The binder covers a patch of strands and loops on the target, a DUF2917 domain-containing protein from a Verrucomicrobiaceae bacterium. The patch is mixed in character: greasy side chains in the middle of the strands, with arginines, glutamates and an aspartate around them. The binder is a 73-residue minibinder that meets it with its second and third helices and the loop between them. Everything here, structures and binding outcomes alike, is computed by models, and none of it has been measured in a laboratory.

Target sequence: MISCPPLMETSTTHPRVSLCPVNVRLASRETCSRRIGEGKDLGIRVIRGELWATAEGSTEDHVLAAGDFKQFSGPGLWVAEGIGAGAEFEIA

Starting binder sequence: PSEIEELIEELEELYRRLEEKAKEMGEEMSEEDKIFIESVRSILEKYRERGESYSESFLLILIRTALKILRRQ

The predicted pose of the binder on its target:
Amino acid sequence: MISCPPLMETSTTHPRVSLCPVNVRLASRETCSRRIGEGKDLGIRVIRGELWATAEGSTEDHVLAAGDFKQFSGPGLWVAEGIGAGAEFEIA
Amino acid sequence: PSEIEELIEELEELYRRLEEKAKEMGEEMSEEDKIFIESVRSILEKYRERGESYSESFLLILIRTALKILRRQ
């Protein structure tokens, strides 16, 4: 589930806002992906559980646990999987 | 006969099935899944034609994601 409200949606000024970190929950072995644009970074902050994450072009994979933060640079596809009991994390 | 090449071959087969499913579903397929499928196409092209390298972990998560999409009703 990836649901960052784009800053945009409506013609009205609205507050979605500086709080548009996308919160994601993955069950055990559930995966997600997100495309990172050229010259952009994707920040991942794990709130709960454990997350196995990596990105196109990375030579490493990362096991991130509650409290961990990691940035992944584009361009390319970022991917992740919940491990153990799954994970809750924010994308910024 | 590296483990990476085996994973790439598996992903290529899954990509063919993903492409077929996307064709069958058309606009019923989510935008997220369409983006993923196009990303896989691009990754396979870069590997085969441009010699780009990908980690085993990255390929494994792609394969699992592809299988998840193929299993959707």

In the starting model, the binder's F36, S39, I43 and K46 line one side of helix 2. F36 and S39 rest against the target's L77, I43 lies against E56, and K46 forms a salt bridge with E56. From helix 3, F58 and I61 cover the target's strand residues, including T54, V79 and W52, while S57 sits by W52 and D61. Further along, R64 pairs with E81, T65 hydrogen-bonds to T31, and K68 reaches E30 and the backbone of T31. Each trial below edits the best design so far.

## Trial 1: I35→E + L62→T

I35→E + L62→T is predicted to bind much tighter than the starting design, so both edits are carried forward. I35, on helix 2, had no steady contact with the target; E35 now comes within loose reach of the target's R35. L62, on helix 3, only grazed L77 and V79, and T62 does the same. Elsewhere, the binder's F36 gains contact with S33, while S57 loses its hydrogen bond to D61. A negative side chain near R35 may help, but the two edits came together and the contact changes are small for so large a predicted gain.

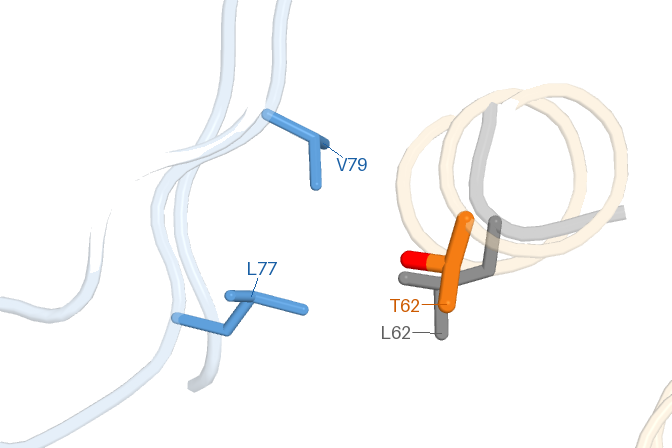
The L62→T edit beside the target's L77 and V79, with the old side chain in gray, the new one in orange and the target's residues in blue. Throughout, dashed lines are the polar contacts of just the one model drawn; the text follows the consensus of the predictions, so the two can differ.

## Trial 2: F36→Q

Against the target, the F36→Q form is predicted to perform far worse than the best design so far, which stays in place. F36 sits on helix 2 with its ring against the target's S33 and L77. Q36 swaps that for a hydrogen bond to S33 and gives up the contact with L77. The binder's S57 regains a hydrogen bond to D61, and K68 loses its bond to the backbone of T31. The likely reason is that a polar side chain cannot replace the greasy contact with L77.

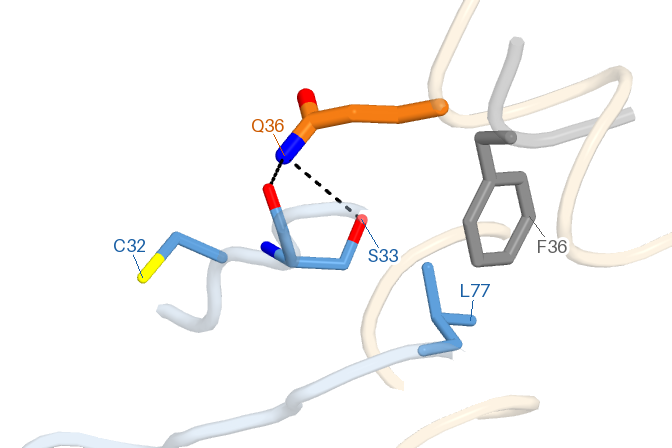
The F36→Q edit, with the target's C32, S33 and L77.

## Trial 3: I43→Y + I61→V

Against the best design so far, I43→Y + I61→V is predicted to leave a much poorer binder, and neither edit is kept. I43, on helix 2, touched the target's E56 and L77; Y43 holds on to E56 only. I61, on helix 3, lay against T31, W52, V79 and A80, and the smaller V61 no longer reaches A80. There are gains too, among them a salt bridge from the binder's E32 to R34, but S57 loses its contact with D61. Lost greasy contact may be the cause, though this trial can't say which edit matters more.

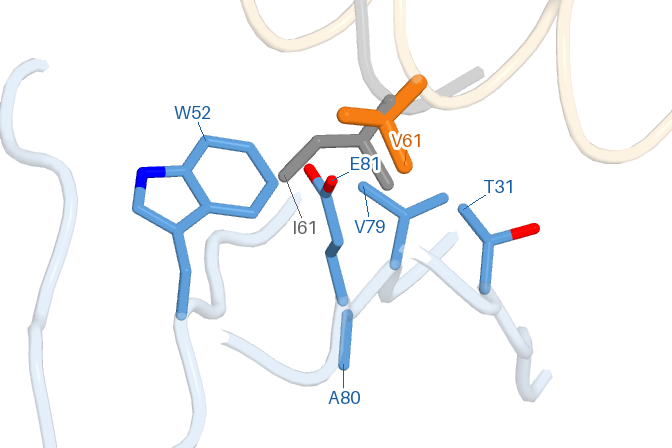
The I61→V edit, with the target's T31, W52, V79, A80 and E81.

## Trial 4: R64→M

The predicted verdict on R64→M is reduced binding, so R64 stays. On helix 3, R64 forms a salt bridge with the target's E81, although it also sits near R29, which carries the same charge. M64 removes that clash of charges but loses the salt bridge as well, leaving only light contact with T31 and E81. The binder's K68 now leans on E30. The simplest reading is that uncharged methionine cannot answer the charge on E81.

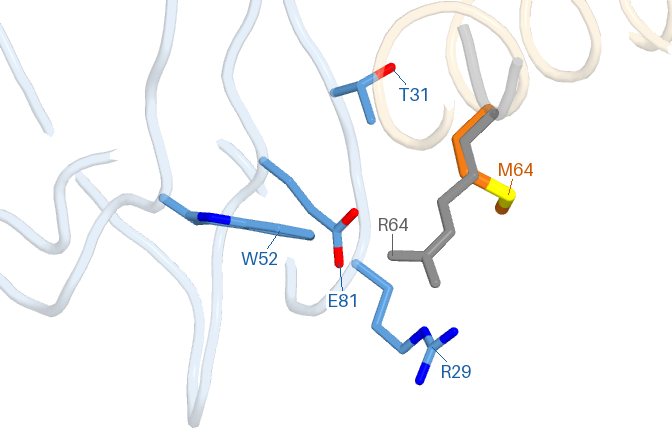
The R64→M edit, with the target's R29, T31, W52 and E81.

## Trial 5: F36→Y + I43→L

F36→Y + I43→L appears strongly detrimental to predicted binding, and the best design so far is unchanged. Y36 still lies against the target's S33 and L77, just as F36 did. L43 has the same number of carbons as I43 in a different shape, and its hold on E56 and L77 becomes slight. The binder's S57 gains a hydrogen bond to D61, which evidently doesn't make up the difference. The weaker contact at position 43 is a possible reason, but the added hydroxyl at position 36 can't be ruled out.

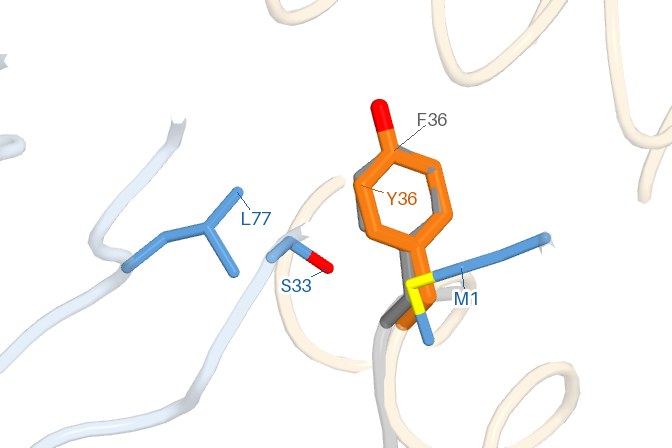
The F36→Y edit, with the target's M1, S33 and L77.

## Trial 6: R64→H

R64→H is predicted to be about indistinguishable in binding from the best design so far, and it isn't carried forward. H64 gives up the salt bridge between R64 and the target's E81 but makes a hydrogen bond to the same residue. Around it, the binder's S57 gains a hydrogen bond to D61 and L60 comes to rest on W52, while I61 loses its contact with T31. Set beside M64 in trial 4, this suggests that a polar link to E81 is what counts here, more than arginine itself.

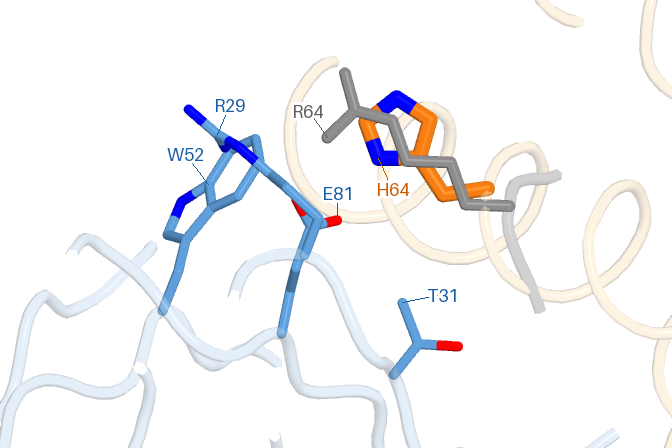
The R64→H edit, with the target's R29, T31, W52 and E81.

## Trial 7: S39→R

Against the target, the S39→R form is predicted to do far worse than the best design so far, so S39 remains. This small helix 2 residue sits against the target's L77. R39 keeps that contact and adds one with R35, but it brings a positive charge up to another positive charge. The binder's I43 also loses its contact with L77, while S57 gains a hydrogen bond to D61. Repulsion between the two arginines is the likely problem.

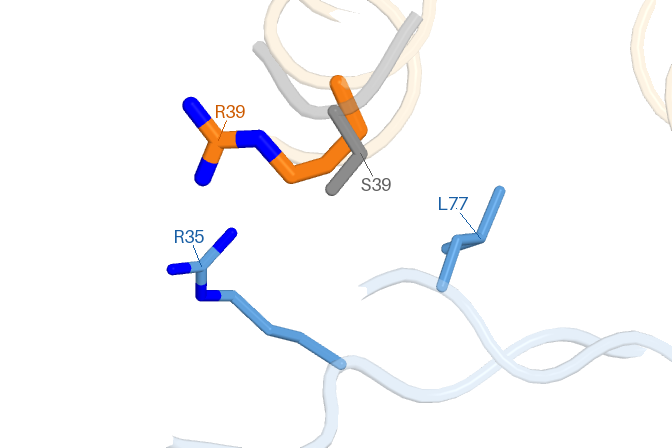
The S39→R edit, with the target's R35 and L77.

## Trial 8: S30→I + E32→I

Against the best design so far, S30→I + E32→I is predicted to leave a much poorer binder, and both edits are dropped. S30, in the loop before helix 2, has no steady contact with the target, and neither does I30. E32, at the start of helix 2, only brushes S33 in this comparison, and I32 loses even that. Farther off, the binder's K46 loses its salt bridge with E56, and K68 its hydrogen bond to the backbone of T31. Losing a negative charge near the target's arginines may contribute, but the pair leaves open which edit is to blame.

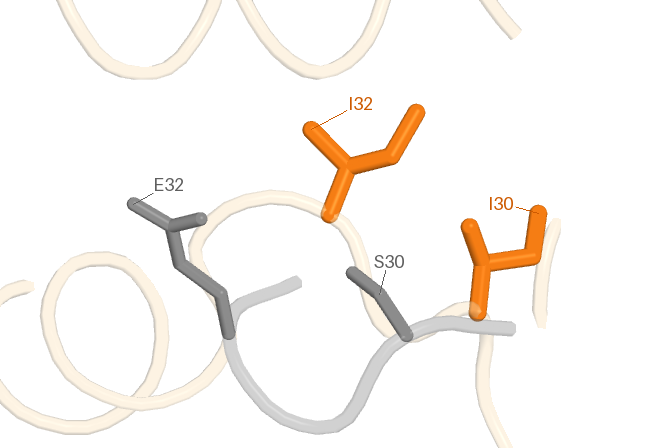
The S30→I and E32→I edits, with the old binder laid onto the new pose; no target residue is close enough to be drawn.

## Trial 9: S57→K + R64→Q

The predicted verdict on S57→K + R64→Q is greatly reduced binding, and the best design so far stands. On helix 3, K57 keeps the contacts S57 had with the target's W52 and D61 and adds a salt bridge with E81. Q64 gives up the link to E81 that R64 had and lies against T31 instead. The binder's I61 also loses its contact with W52. So E81 still has a positive partner, but from a new position, and that may not be an equal exchange. The two edits can't be separated.

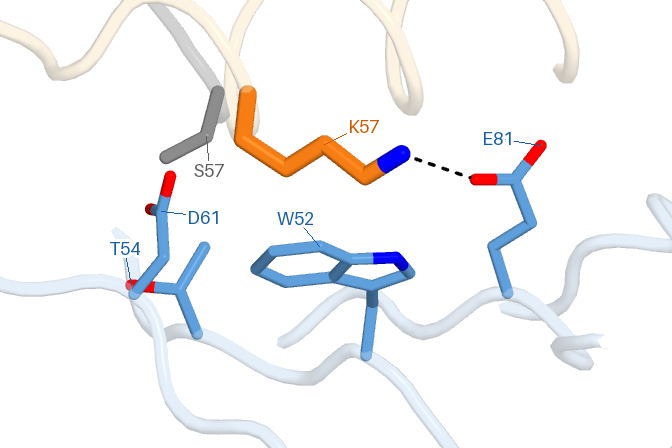
The S57→K edit, with the target's W52, T54, D61 and E81.

## Trial 10: K68→Q

K68→Q appears beneficial to predicted binding, and it is carried forward into a new best design so far. K68, near the end of helix 3, makes a hydrogen bond to the backbone of the target's T31. Q68 keeps that bond and adds a second, to the side chain of T31. No other contact changes, so the extra hydrogen bond is the natural explanation. Glutamine is also uncharged, which may suit a spot close to R29.

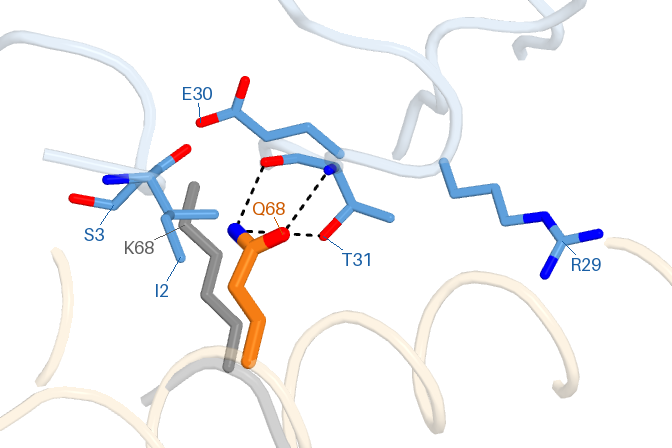
The K68→Q edit, with the target's I2, S3, R29, E30 and T31.

## Trial 11: S57→A + R64→F

S57→A + R64→F is predicted to bind far more loosely than the best design so far, so neither edit is kept. A57 still touches the target's W52 and D61, as S57 did. F64 loses the salt bridge with E81 and lies against T31. Other contacts fall away too: the binder's S39 with L77, K46 with E56, and Q68 with the backbone of T31. The missing partner for E81 is a plausible part of the cause, though S57→A may share in it.

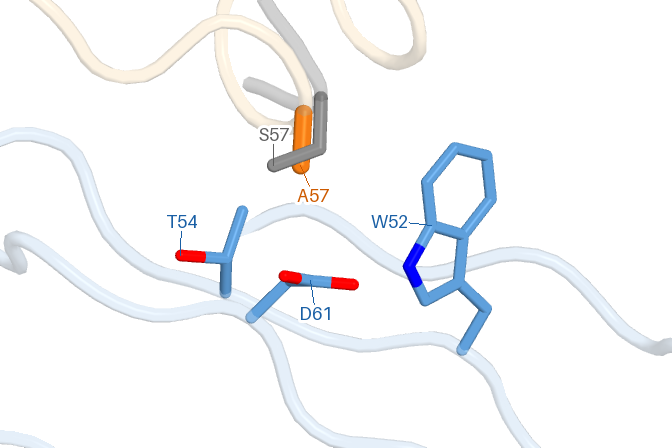
The S57→A edit, with the target's W52, T54 and D61.

## Trial 12: E32→S + F58→Q

Against the target, the E32→S + F58→Q form is predicted to perform far worse than the best design so far, which is kept. E32 now forms a salt bridge with the target's R34, and S32 has no steady contact at all. F58, on helix 3, covers T54, A55, E56, L77 and V79. Q58 touches only T54 and E56, though it hydrogen-bonds to the backbone of E56 and L77. Polar glutamine is probably a poor filler for a greasy spot, but the lost salt bridge may matter as well.

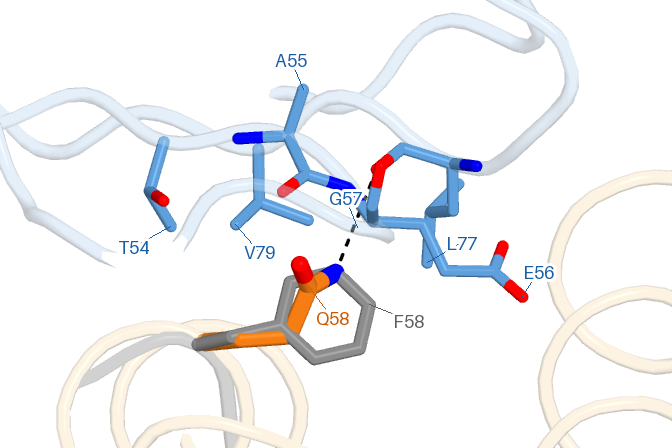
The F58→Q edit, with the target's T54, A55, E56, G57, L77 and V79.

## Trial 13: K46→Y

Against the best design so far, K46→Y is predicted to leave a much poorer binder, so K46 stays. This helix 2 lysine forms a salt bridge with the target's E56; Y46 finds no steady contact. The binder's I43 also lets go of L77, while L60 gains contact with W52. Tyrosine has no positive charge to offer E56, which is the likeliest reason for the drop.

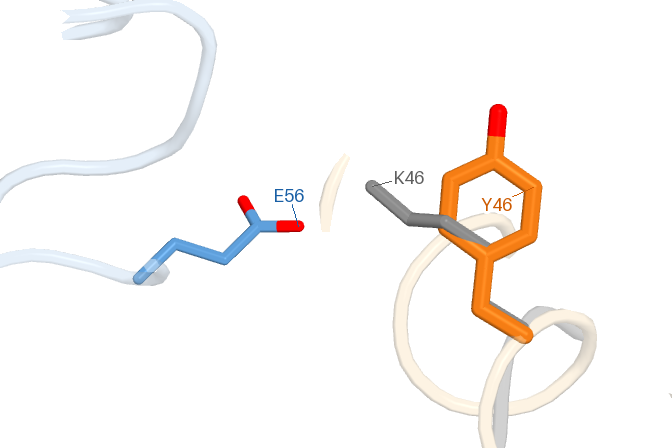
The K46→Y edit, with the target's E56.

## Trial 14: I43→V

The predicted verdict on I43→V is essentially unchanged binding, and I43 is retained. V43 is one carbon smaller; it still lies against the target's E56 but no longer reaches L77. Valine is greasy and branched close to the backbone, as isoleucine is, which may be why it passes here. The contact with L77 from this position seems to be dispensable.

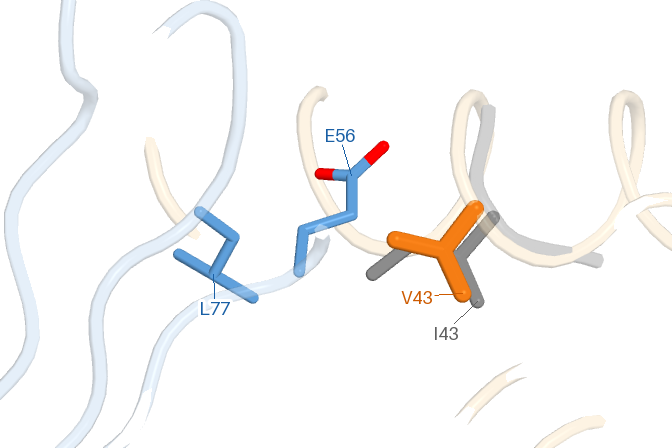
The I43→V edit, with the target's E56 and L77.

## Trial 15: E32→I

E32→I appears strongly detrimental to predicted binding, and the best design so far keeps E32. This time the edit stands alone. E32 pairs with the target's R34, and I32 makes no steady contact. The binder's S39 also loses L77, and K46 loses its salt bridge with E56. An uncharged side chain can't pair with R34, and that probably accounts for at least part of the fall.

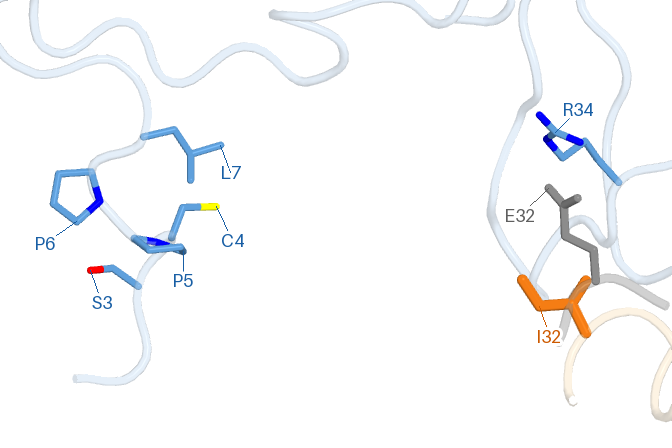
The E32→I edit, with the target's S3, C4, P5, P6, L7 and R34.

## Trial 16: L60→F + Q68→F

L60→F + Q68→F is predicted to be a looser binder than the best design so far, so both edits are set aside. L60, on helix 3, has no steady contact with the target, whereas F60 lies against W52. F68 spreads over R29, E30 and T31 but gives up both of Q68's hydrogen bonds to T31. The binder's R64 also touches more of E81. More surface is covered, yet the prediction is worse, perhaps because phenylalanine's side chain can't make those hydrogen bonds.

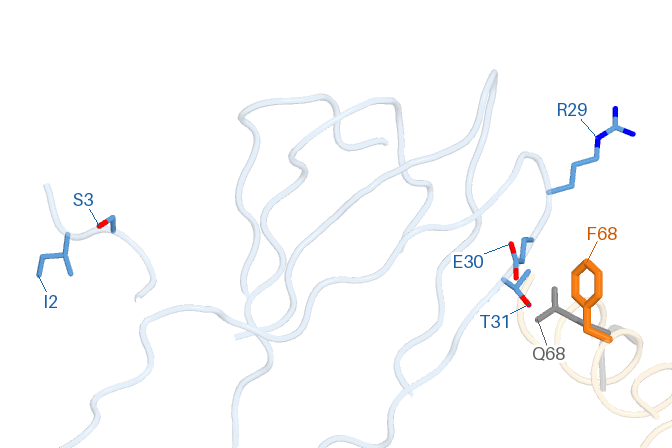
The Q68→F edit, with the target's I2, S3, R29, E30 and T31.

## Trial 17: S57→H + L60→F

Against the target, the S57→H + L60→F form is predicted to do far worse than the best design so far, which stays as it was. H57 keeps the contacts of S57 with the target's W52 and D61 and adds a hydrogen bond to D61. F60, like L60 before it, makes no steady contact. On paper nothing is lost, so the contacts don't explain this result, and the trial can't say which edit is responsible.

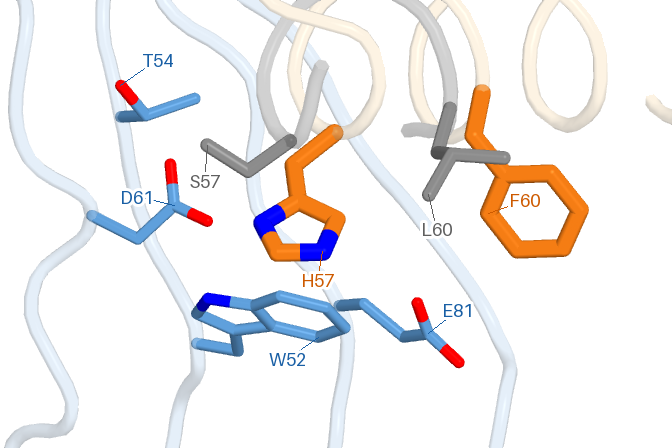
The S57→H and L60→F edits, with the target's W52, T54, D61 and E81.

## The final design

The overall best is the design from trial 10, which carries I35→E, L62→T and K68→Q. It is predicted to bind far better than the starting design, and the model is confident about its interface.

Final binder sequence: PSEIEELIEELEELYRRLEEKAKEMGEEMSEEDKEFIESVRSILEKYRERGESYSESFLLITIRTALQILRRQ

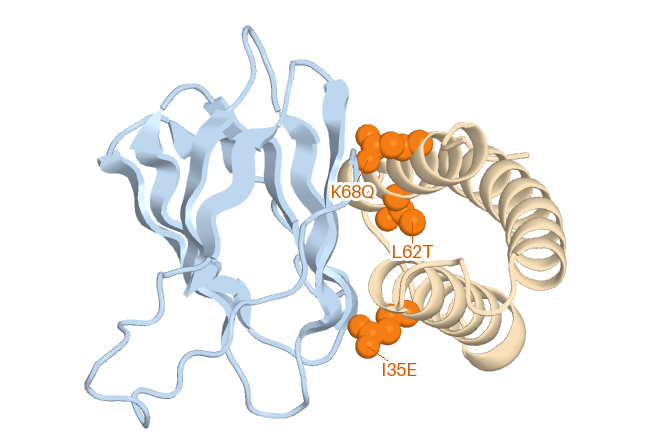
The whole final complex, with the target in pale blue, the binder in pale orange and the side chains that differ from the start as orange spheres.

## What this target wants from a binder

The predictions favor a greasy center. Phenylalanine at position 36 suits the target's S33 and L77, and glutamine there is costly. Position 58 seems to want phenylalanine too, and position 61 a full-sized isoleucine, though the edits there came with others. Position 43 accepts isoleucine or valine; tyrosine and leucine appeared only in losing pairs.

Around that center, the predictions favor matching charge and polarity. Position 32 wants a glutamate for R34, and position 46 a lysine for E56. Position 64 needs a polar link to E81, which arginine or histidine supplies and methionine does not. Position 68 does best with glutamine, bonded to T31. Position 39 should stay small and uncharged, since an arginine there meets R35.

Some lessons remain open. The glutamate at 35 and threonine at 62 helped as a pair, with no telling how much each adds. Every edit at S57 came with a partner and was predicted to do far worse, so leaving that serine alone is the cautious choice. Phenylalanine at 60 has shown no benefit in either pairing. Above all, a new contact is not a gain in itself: several edits here added one and still came out worse in the predictions.